Client: The target is a 4-vinyl reductase (4VR) domain-containing protein from Methanobacteriales, possibly a single domain of it: MEFGKIERPTIGRFVDVEFFRMIRFLPMEMLGERVDGLIYNGAKTATTDMEIDLDEIVAFFKEKKIGRVKILSTDPLRVKVDECVTCSGHPKVGRPLCHFEGGLLAGLLGSALGDDIDLKEVKCWGLGDRTCLFEEI

The starting design is an 84-residue minibinder: GVREILEEMRRELREALPSVKRLRKVLRKIVNNLINLRENATDPAEAAIYIKKFEAMIAIAQERAREYKRERERREGGGEEEDQ

Modelled complex:
Amino acid sequence: MEFGKIERPTIGRFVDVEFFRMIRFLPMEMLGERVDGLIYNGAKTATTDMEIDLDEIVAFFKEKKIGRVKILSTDPLRVKVDECVTCSGHPKVGRPLCHFEGGLLAGLLGSALGDDIDLKEVKCWGLGDRTCLFEEI
Amino acid sequence: GVREILEEMRRELREALPSVKRLRKVLRKIVNNLINLRENATDPAEAAIYIKKFEAMIAIAQERAREYKRERERREGGGEEEDQ
Repeated sequence: MEFGKIERPTIGRFVDVEFFRMIRFLPMEMLGERVDGLIYNGAKTATTDMEIDLDEIVAFFKEKKIGRVKILSTDPLRVKVDECVTCSGHPKVGRPLCHFEGGLLAGLLGSALGDDIDLKEVKCWGLGDRTCLFEEI
Repeated sequence: GVREILEEMRRELREALPSVKRLRKVLRKIVNNLINLRENATDPAEAAIYIKKFEAMIAIAQERAREYKRERERREGGGEEEDQ
């Protein structure tokens, strides 16, 4: 996935998280919750071929300001994300929200572990938790 | 202890290298043991030695797993091999 050279010499590479969320939730506003699977699969596809190890996944999330990743275990696979760009601080809405991050993690962890994996978000601010927790399905 | 776990993981890795299924399982076990060592070590200098040894095994397993993935993709892609 290529975006050319980013030309923002004074504005910088980052955007406001609330503005990111306006864009992130626009497909759900337009098309309903069924797009969640598409967001997950798109994020997984975008990252599944990146050659990356586990510590680089943690650094990637931090550098891109997506969230703070902690891999709790890999047998079974359990991954925590704090300060998630999509959901941290989000009001409870009765469902998990972090389909983009779940997809990114599935692709990156699949590459790092040499496997095809999928993740389910079992804790989320959208569910009333104060962290994101992903577990392998 | 840690030394016994390390030696068991070395043996399992060696035995797993020819099988992608076994390799995936062993890689997860080795990484899981490294996580536990980082979290629970009581002697930092001793832990640092074993951490390096686990990291070396992980690198071997990861590279072999990537080789299996590339080999599978070549077979499914077909065309790249026929162009050679």

How does it sit?

Consultant: Every structure and binding outcome here is computed rather than measured. The binder's second and third helices lie against a largely acidic surface made mostly of loops. Helix 2 runs past target Thr74, Leu113 and Asp115, while helix 3 reaches the loop around target Asp49.

Client: After L27F/E39D, does the binder bind more or less avidly?

Consultant: Less avidly, the prediction suggests. On helix 2, Leu27 rests against target Leu113, and Glu39 forms a salt bridge with target Lys70. A ring may crowd the first site, or a shorter acid fall short at the second, but the variant has no reliable pose to inspect.

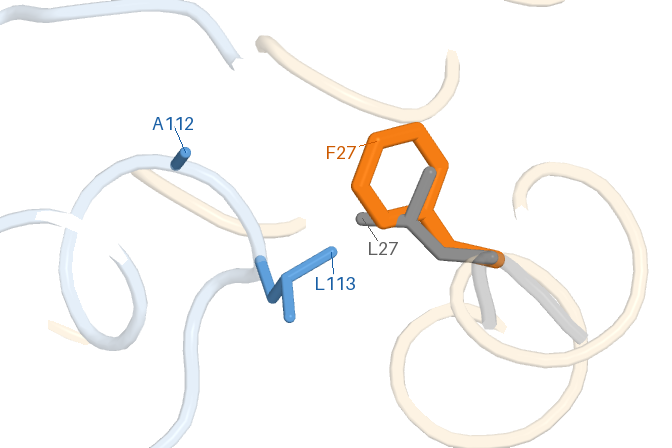
L27F beside target Ala112 and Leu113, with the old side chain gray, the new one orange and target residues blue. Dashes in these pictures mark polar contacts in a single prediction; the text goes by what most predictions agree on, which may be fewer bonds.

Client: Does R28D/R66E weaken binding?

Consultant: Yes, predicted binding falls sharply. Binder Arg28, on helix 2, pairs with target Asp115 and Glu136, while Arg66, on helix 3, hydrogen-bonds to the backbone of target Ile52. The new contacts are uncertain, but this acidic surface probably repels the added acids.

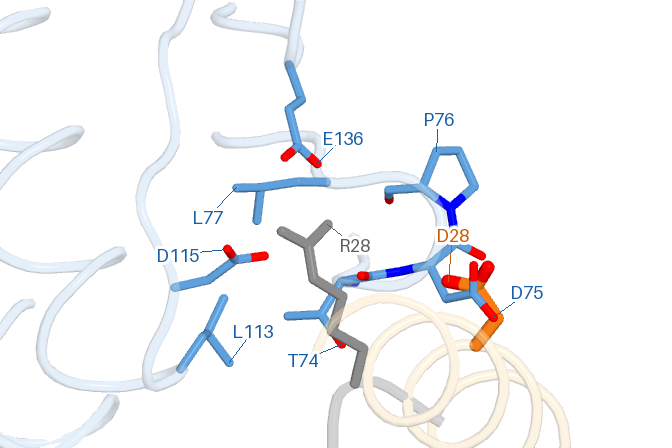
R28D overlaid on the starting pose, near target Thr74, Asp115 and Glu136.

Client: Explain what V31H/I35M does to binding.

Consultant: It impairs modelled binding. On helix 2, Val31 nestles against target Leu54 and Thr74, and Ile35 grazes the strand around target Ile71. A larger, polar histidine may suit valine's niche poorly, though the variant cannot be placed reliably and either edit could be responsible.

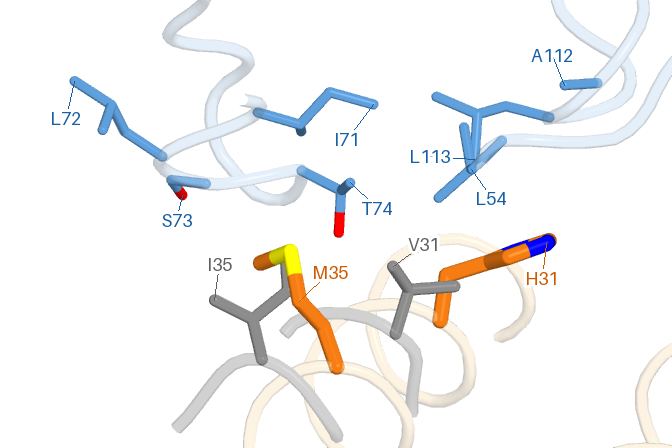
V31H/I35M near target Leu54, Ile71 and Thr74.

Client: Is R24A a gain or a loss?

Consultant: A predicted loss. Arg24, on helix 2, makes a salt bridge with target Asp115 and a hydrogen bond to the backbone of target Gly114. Alanine's side chain can make neither, which may explain why no dependable pose emerges.

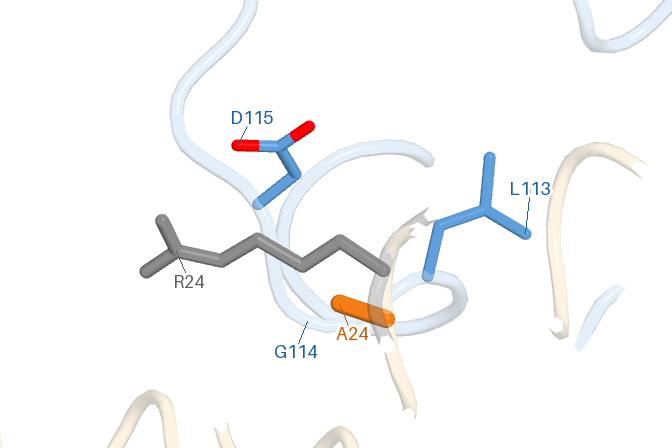
R24A near target Gly114 and Asp115.

Client: Does R28A/E73K compromise binding relative to the current lead?

Consultant: Yes, it is expected to. E73K, on helix 3, removes an acid close to target Asp49, which looks helpful, but R28A removes the charge that pairs with target Asp115 and Glu136. That loss plausibly dominates, though the pose is unresolved and E73K cannot be judged separately.

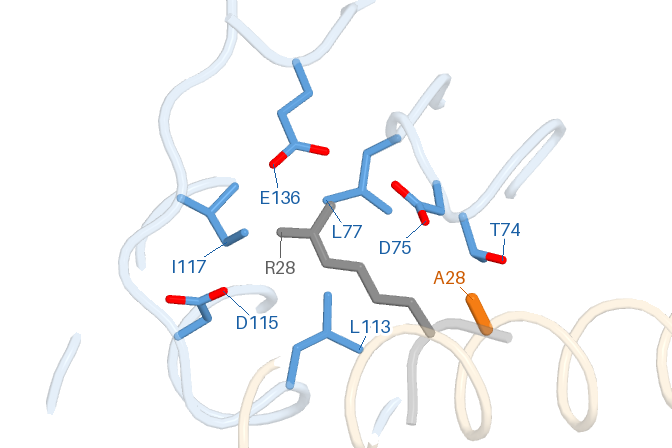
R28A near target Thr74, Asp115 and Glu136.

Client: After R24Y, is binding more or less avid?

Consultant: Far less avid, by prediction. Tyrosine cannot replace arginine's salt bridge to target Asp115, and its rigid ring may fit that loop badly, although its placement is uncertain. The starting design remains the current lead.

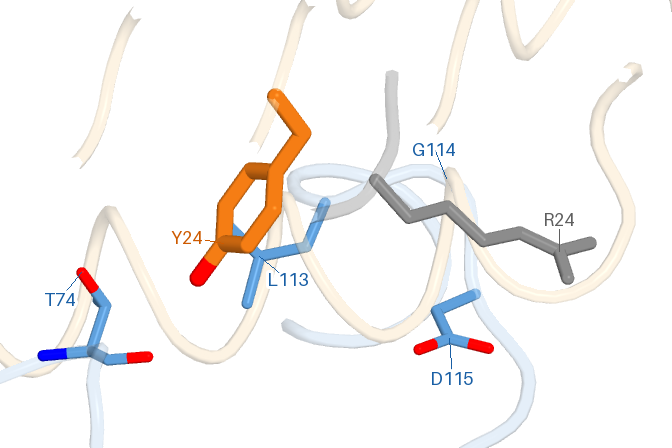
R24Y overlaid on the starting pose, near target Gly114 and Asp115.

Client: Does N32Q/E55K weaken binding?

Consultant: No, it greatly strengthens predicted binding and becomes the current lead. On helix 2, Gln32 hydrogen-bonds to both the backbone and side chain of target Thr74, where Asn32 relied partly on its own backbone. On helix 3, Glu55 has no steady partner, whereas its replacement, Lys55, pairs with target Asp55. Binder Arg28 also gains contacts with target Thr74, Asp75 and Leu113, while binder Glu39 loses its salt bridge. Longer reach and complementary charge may both help, but the credit cannot be divided.

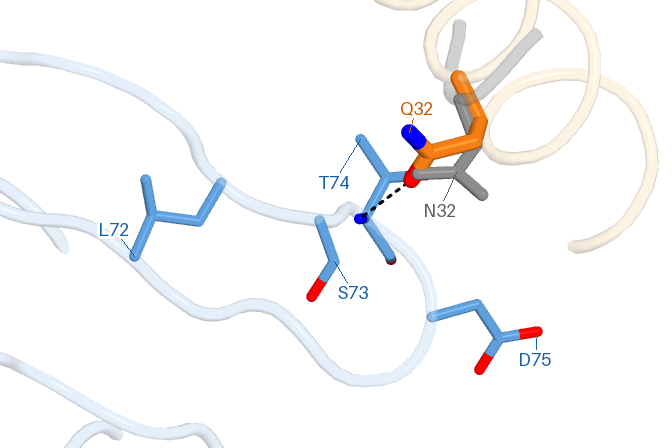
N32Q near target Thr74 and Asp75.

Client: Explain what I35V/K69A does to binding.

Consultant: It impairs computed binding. Val35 still touches target Ile71, as isoleucine does in the current lead, but Ala69, on helix 3, gives up lysine's salt bridge to target Asp49. Binder Glu39 regains its bridge, apparently without compensating. The lost charge is a likely cause, though the smaller valine may contribute.

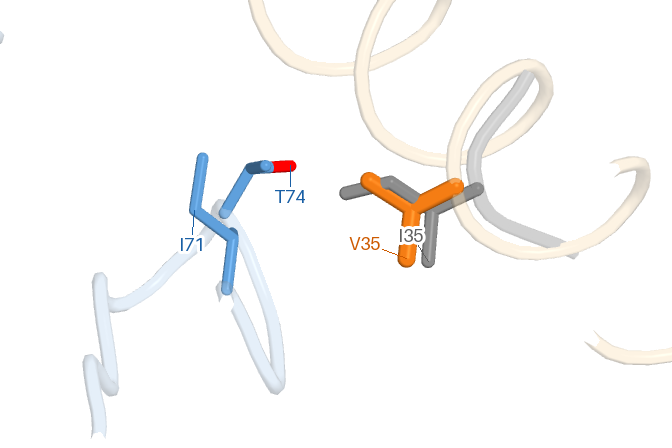
I35V near target Ile71 and Thr74.

Client: Is K69Y a gain or a loss, in your view?

Consultant: A loss, as modelled. Tyrosine only brushes target Asp49, where lysine forms a salt bridge. With no accompanying edit, this points more directly to the value of a positive charge there.

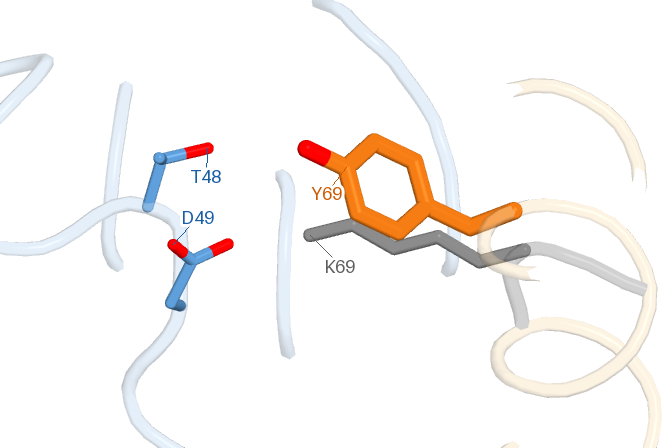
K69Y near target Thr48 and Asp49.

Client: Does L6S compromise binding relative to the current lead?

Consultant: No, predicted binding roughly matches it. Neither leucine nor serine at this helix 1 position steadily touches the target. A salt bridge appears between binder Arg66 and target Glu51 without evident benefit, and the edit is not kept.

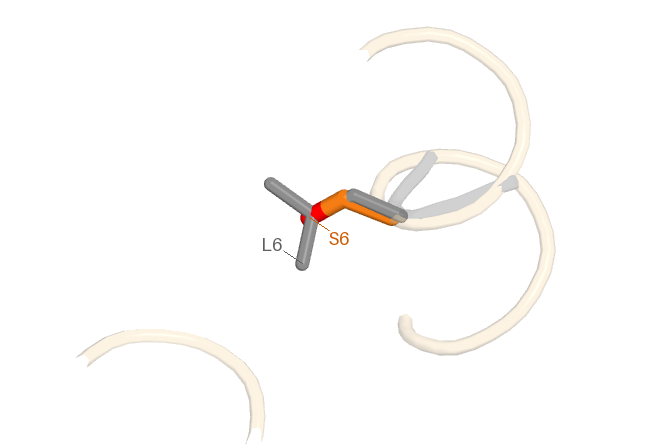
L6S, with no target residue near enough to draw.

Client: After A65L, does the binder bind more or less avidly?

Consultant: More avidly, according to the prediction. Ala65, on helix 3, scarcely reaches target Gly114, whereas leucine settles against it. Glycine leaves its backbone accessible, so a larger nonpolar side chain probably fills spare room there. A65L joins the current lead.

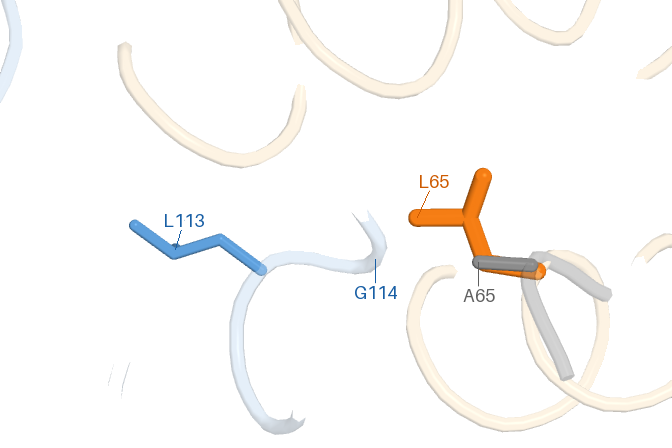
A65L near target Leu113 and Gly114.

Client: Does R28T weaken binding?

Consultant: Yes, modelled binding drops steeply, leaving no trustworthy pose. Binder Arg28 lies along target Thr74, Asp75 and Leu113, hydrogen-bonds to that threonine, and pairs with target Asp115 and Glu136. A short, neutral replacement presumably lacks both the reach and the charge.

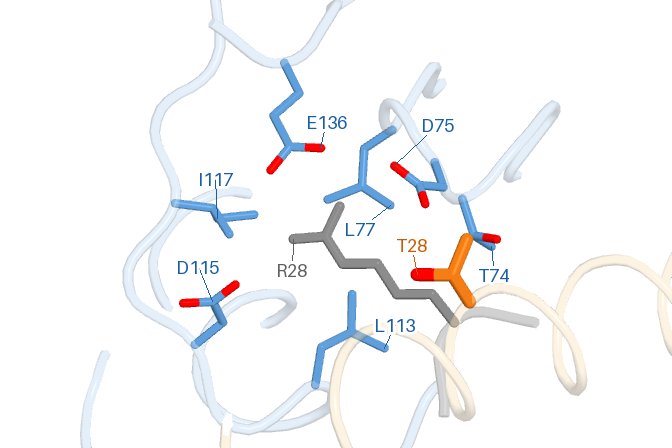
R28T overlaid on the current lead's pose, near target Thr74, Asp115 and Glu136.

Client: Explain what K55D does to binding.

Consultant: It severely impairs predicted binding. Binder Lys55's salt bridge to target Asp55 disappears, and the new acid finds no steady partner, probably because like charges repel. Contacts also shift at binder Arg28 and Gln32. This supports lysine here, though a charge reversal may cost more than simply losing the bridge.

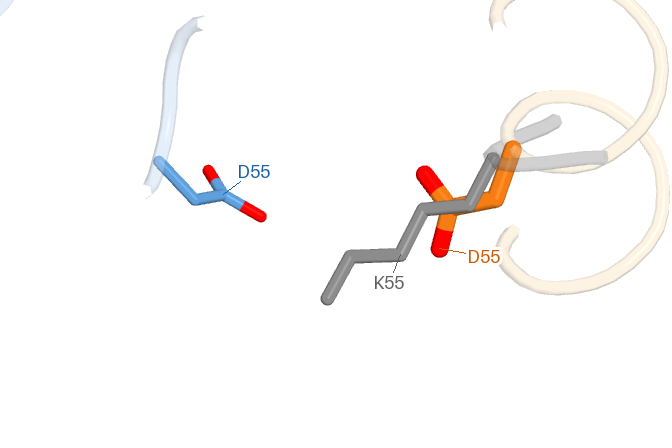
Binder edit K55D with target Asp55.

Client: Is I35Y a gain or a loss?

Consultant: A computed loss. Tyrosine and isoleucine both lie against target Ile71, so the contacts do not explain the difference.

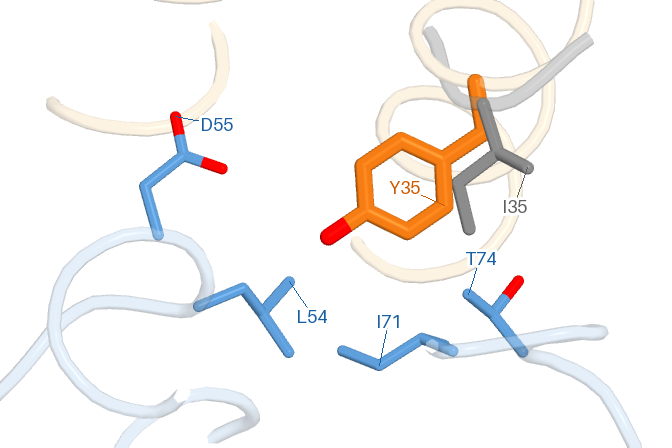
I35Y near target Leu54, Asp55, Ile71 and Thr74.

Client: Does K25M/Q62A compromise binding relative to the current lead?

Consultant: Yes, it compromises expected binding. On helix 2, Met25 loses lysine's salt bridge to target Asp75. On helix 3, Ala62 loses glutamine's hydrogen bond to the backbone of target Ala112. Binder Arg28 and Gln32 shed contacts too, and either edit could account for the decline.

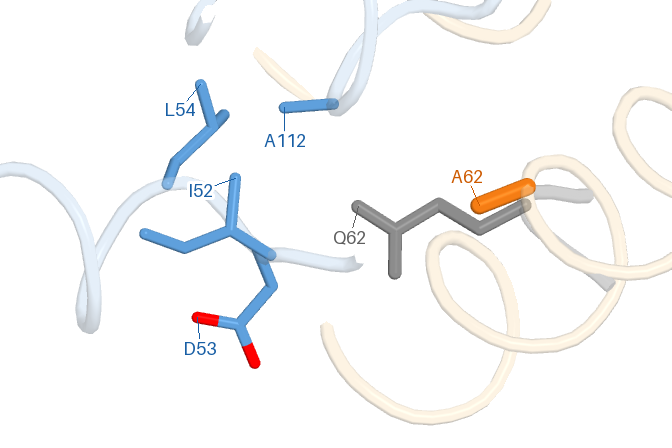
Q62A near target Ile52, Leu54 and Ala112.

Client: After R28Y/Q32M, is binding more or less avid?

Consultant: Much less avid in the prediction, with no clear pose. Tyrosine lacks arginine's charge for target Asp115 and Glu136, and methionine cannot reproduce glutamine's hydrogen bonds to target Thr74. Both losses may matter.

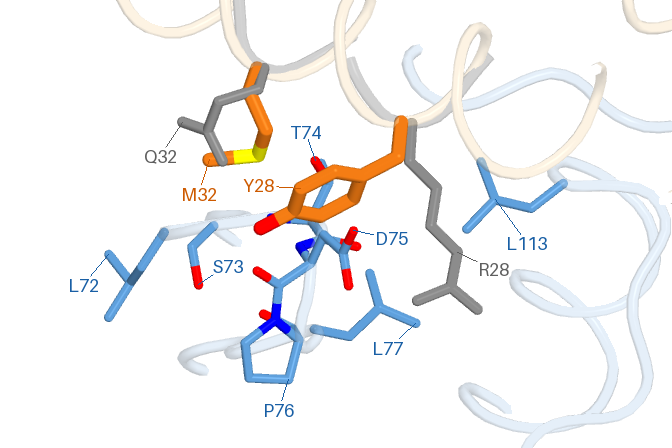
R28Y/Q32M overlaid on the current lead's pose, near target Thr74, Asp75 and Leu113.

Client: Which design ranks best overall?

Consultant: The N32Q/E55K/A65L variant, which has a confidently modelled interface and is predicted to bind far better than the start: GVREILEEMRRELREALPSVKRLRKVLRKIVQNLINLRENATDPAEAAIYIKKFKAMIAIAQERLREYKRERERREGGGEEEDQ

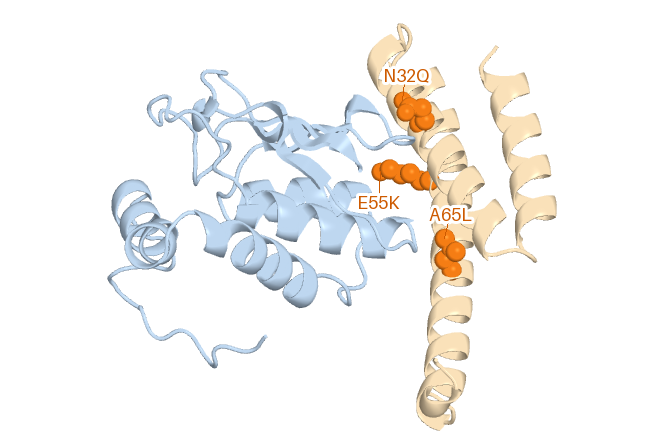
The final complex, with the target pale blue, the binder pale orange and the N32Q/E55K/A65L side chains as orange spheres.

Client: What does this target want from a binder?

Consultant: The predictions favor long, positive side chains facing its acids: binder Arg28 at target Asp115 and Glu136, Arg24 at target Asp115, Lys55 at target Asp55, and Lys69 at target Asp49. They also favor aliphatic packing, with binder Leu65 against target Gly114 and Ile35 against target Ile71. The binder's hydrogen-bonding Gln32 and Gln62, nonpolar Leu27 and Val31, and positive Lys25 look worth keeping, though their evidence comes only from paired edits. The predictions argue against acids at binder positions 28 and 55, short neutral side chains at 24 and 28, and tyrosine in place of the interface's positive residues or Ile35.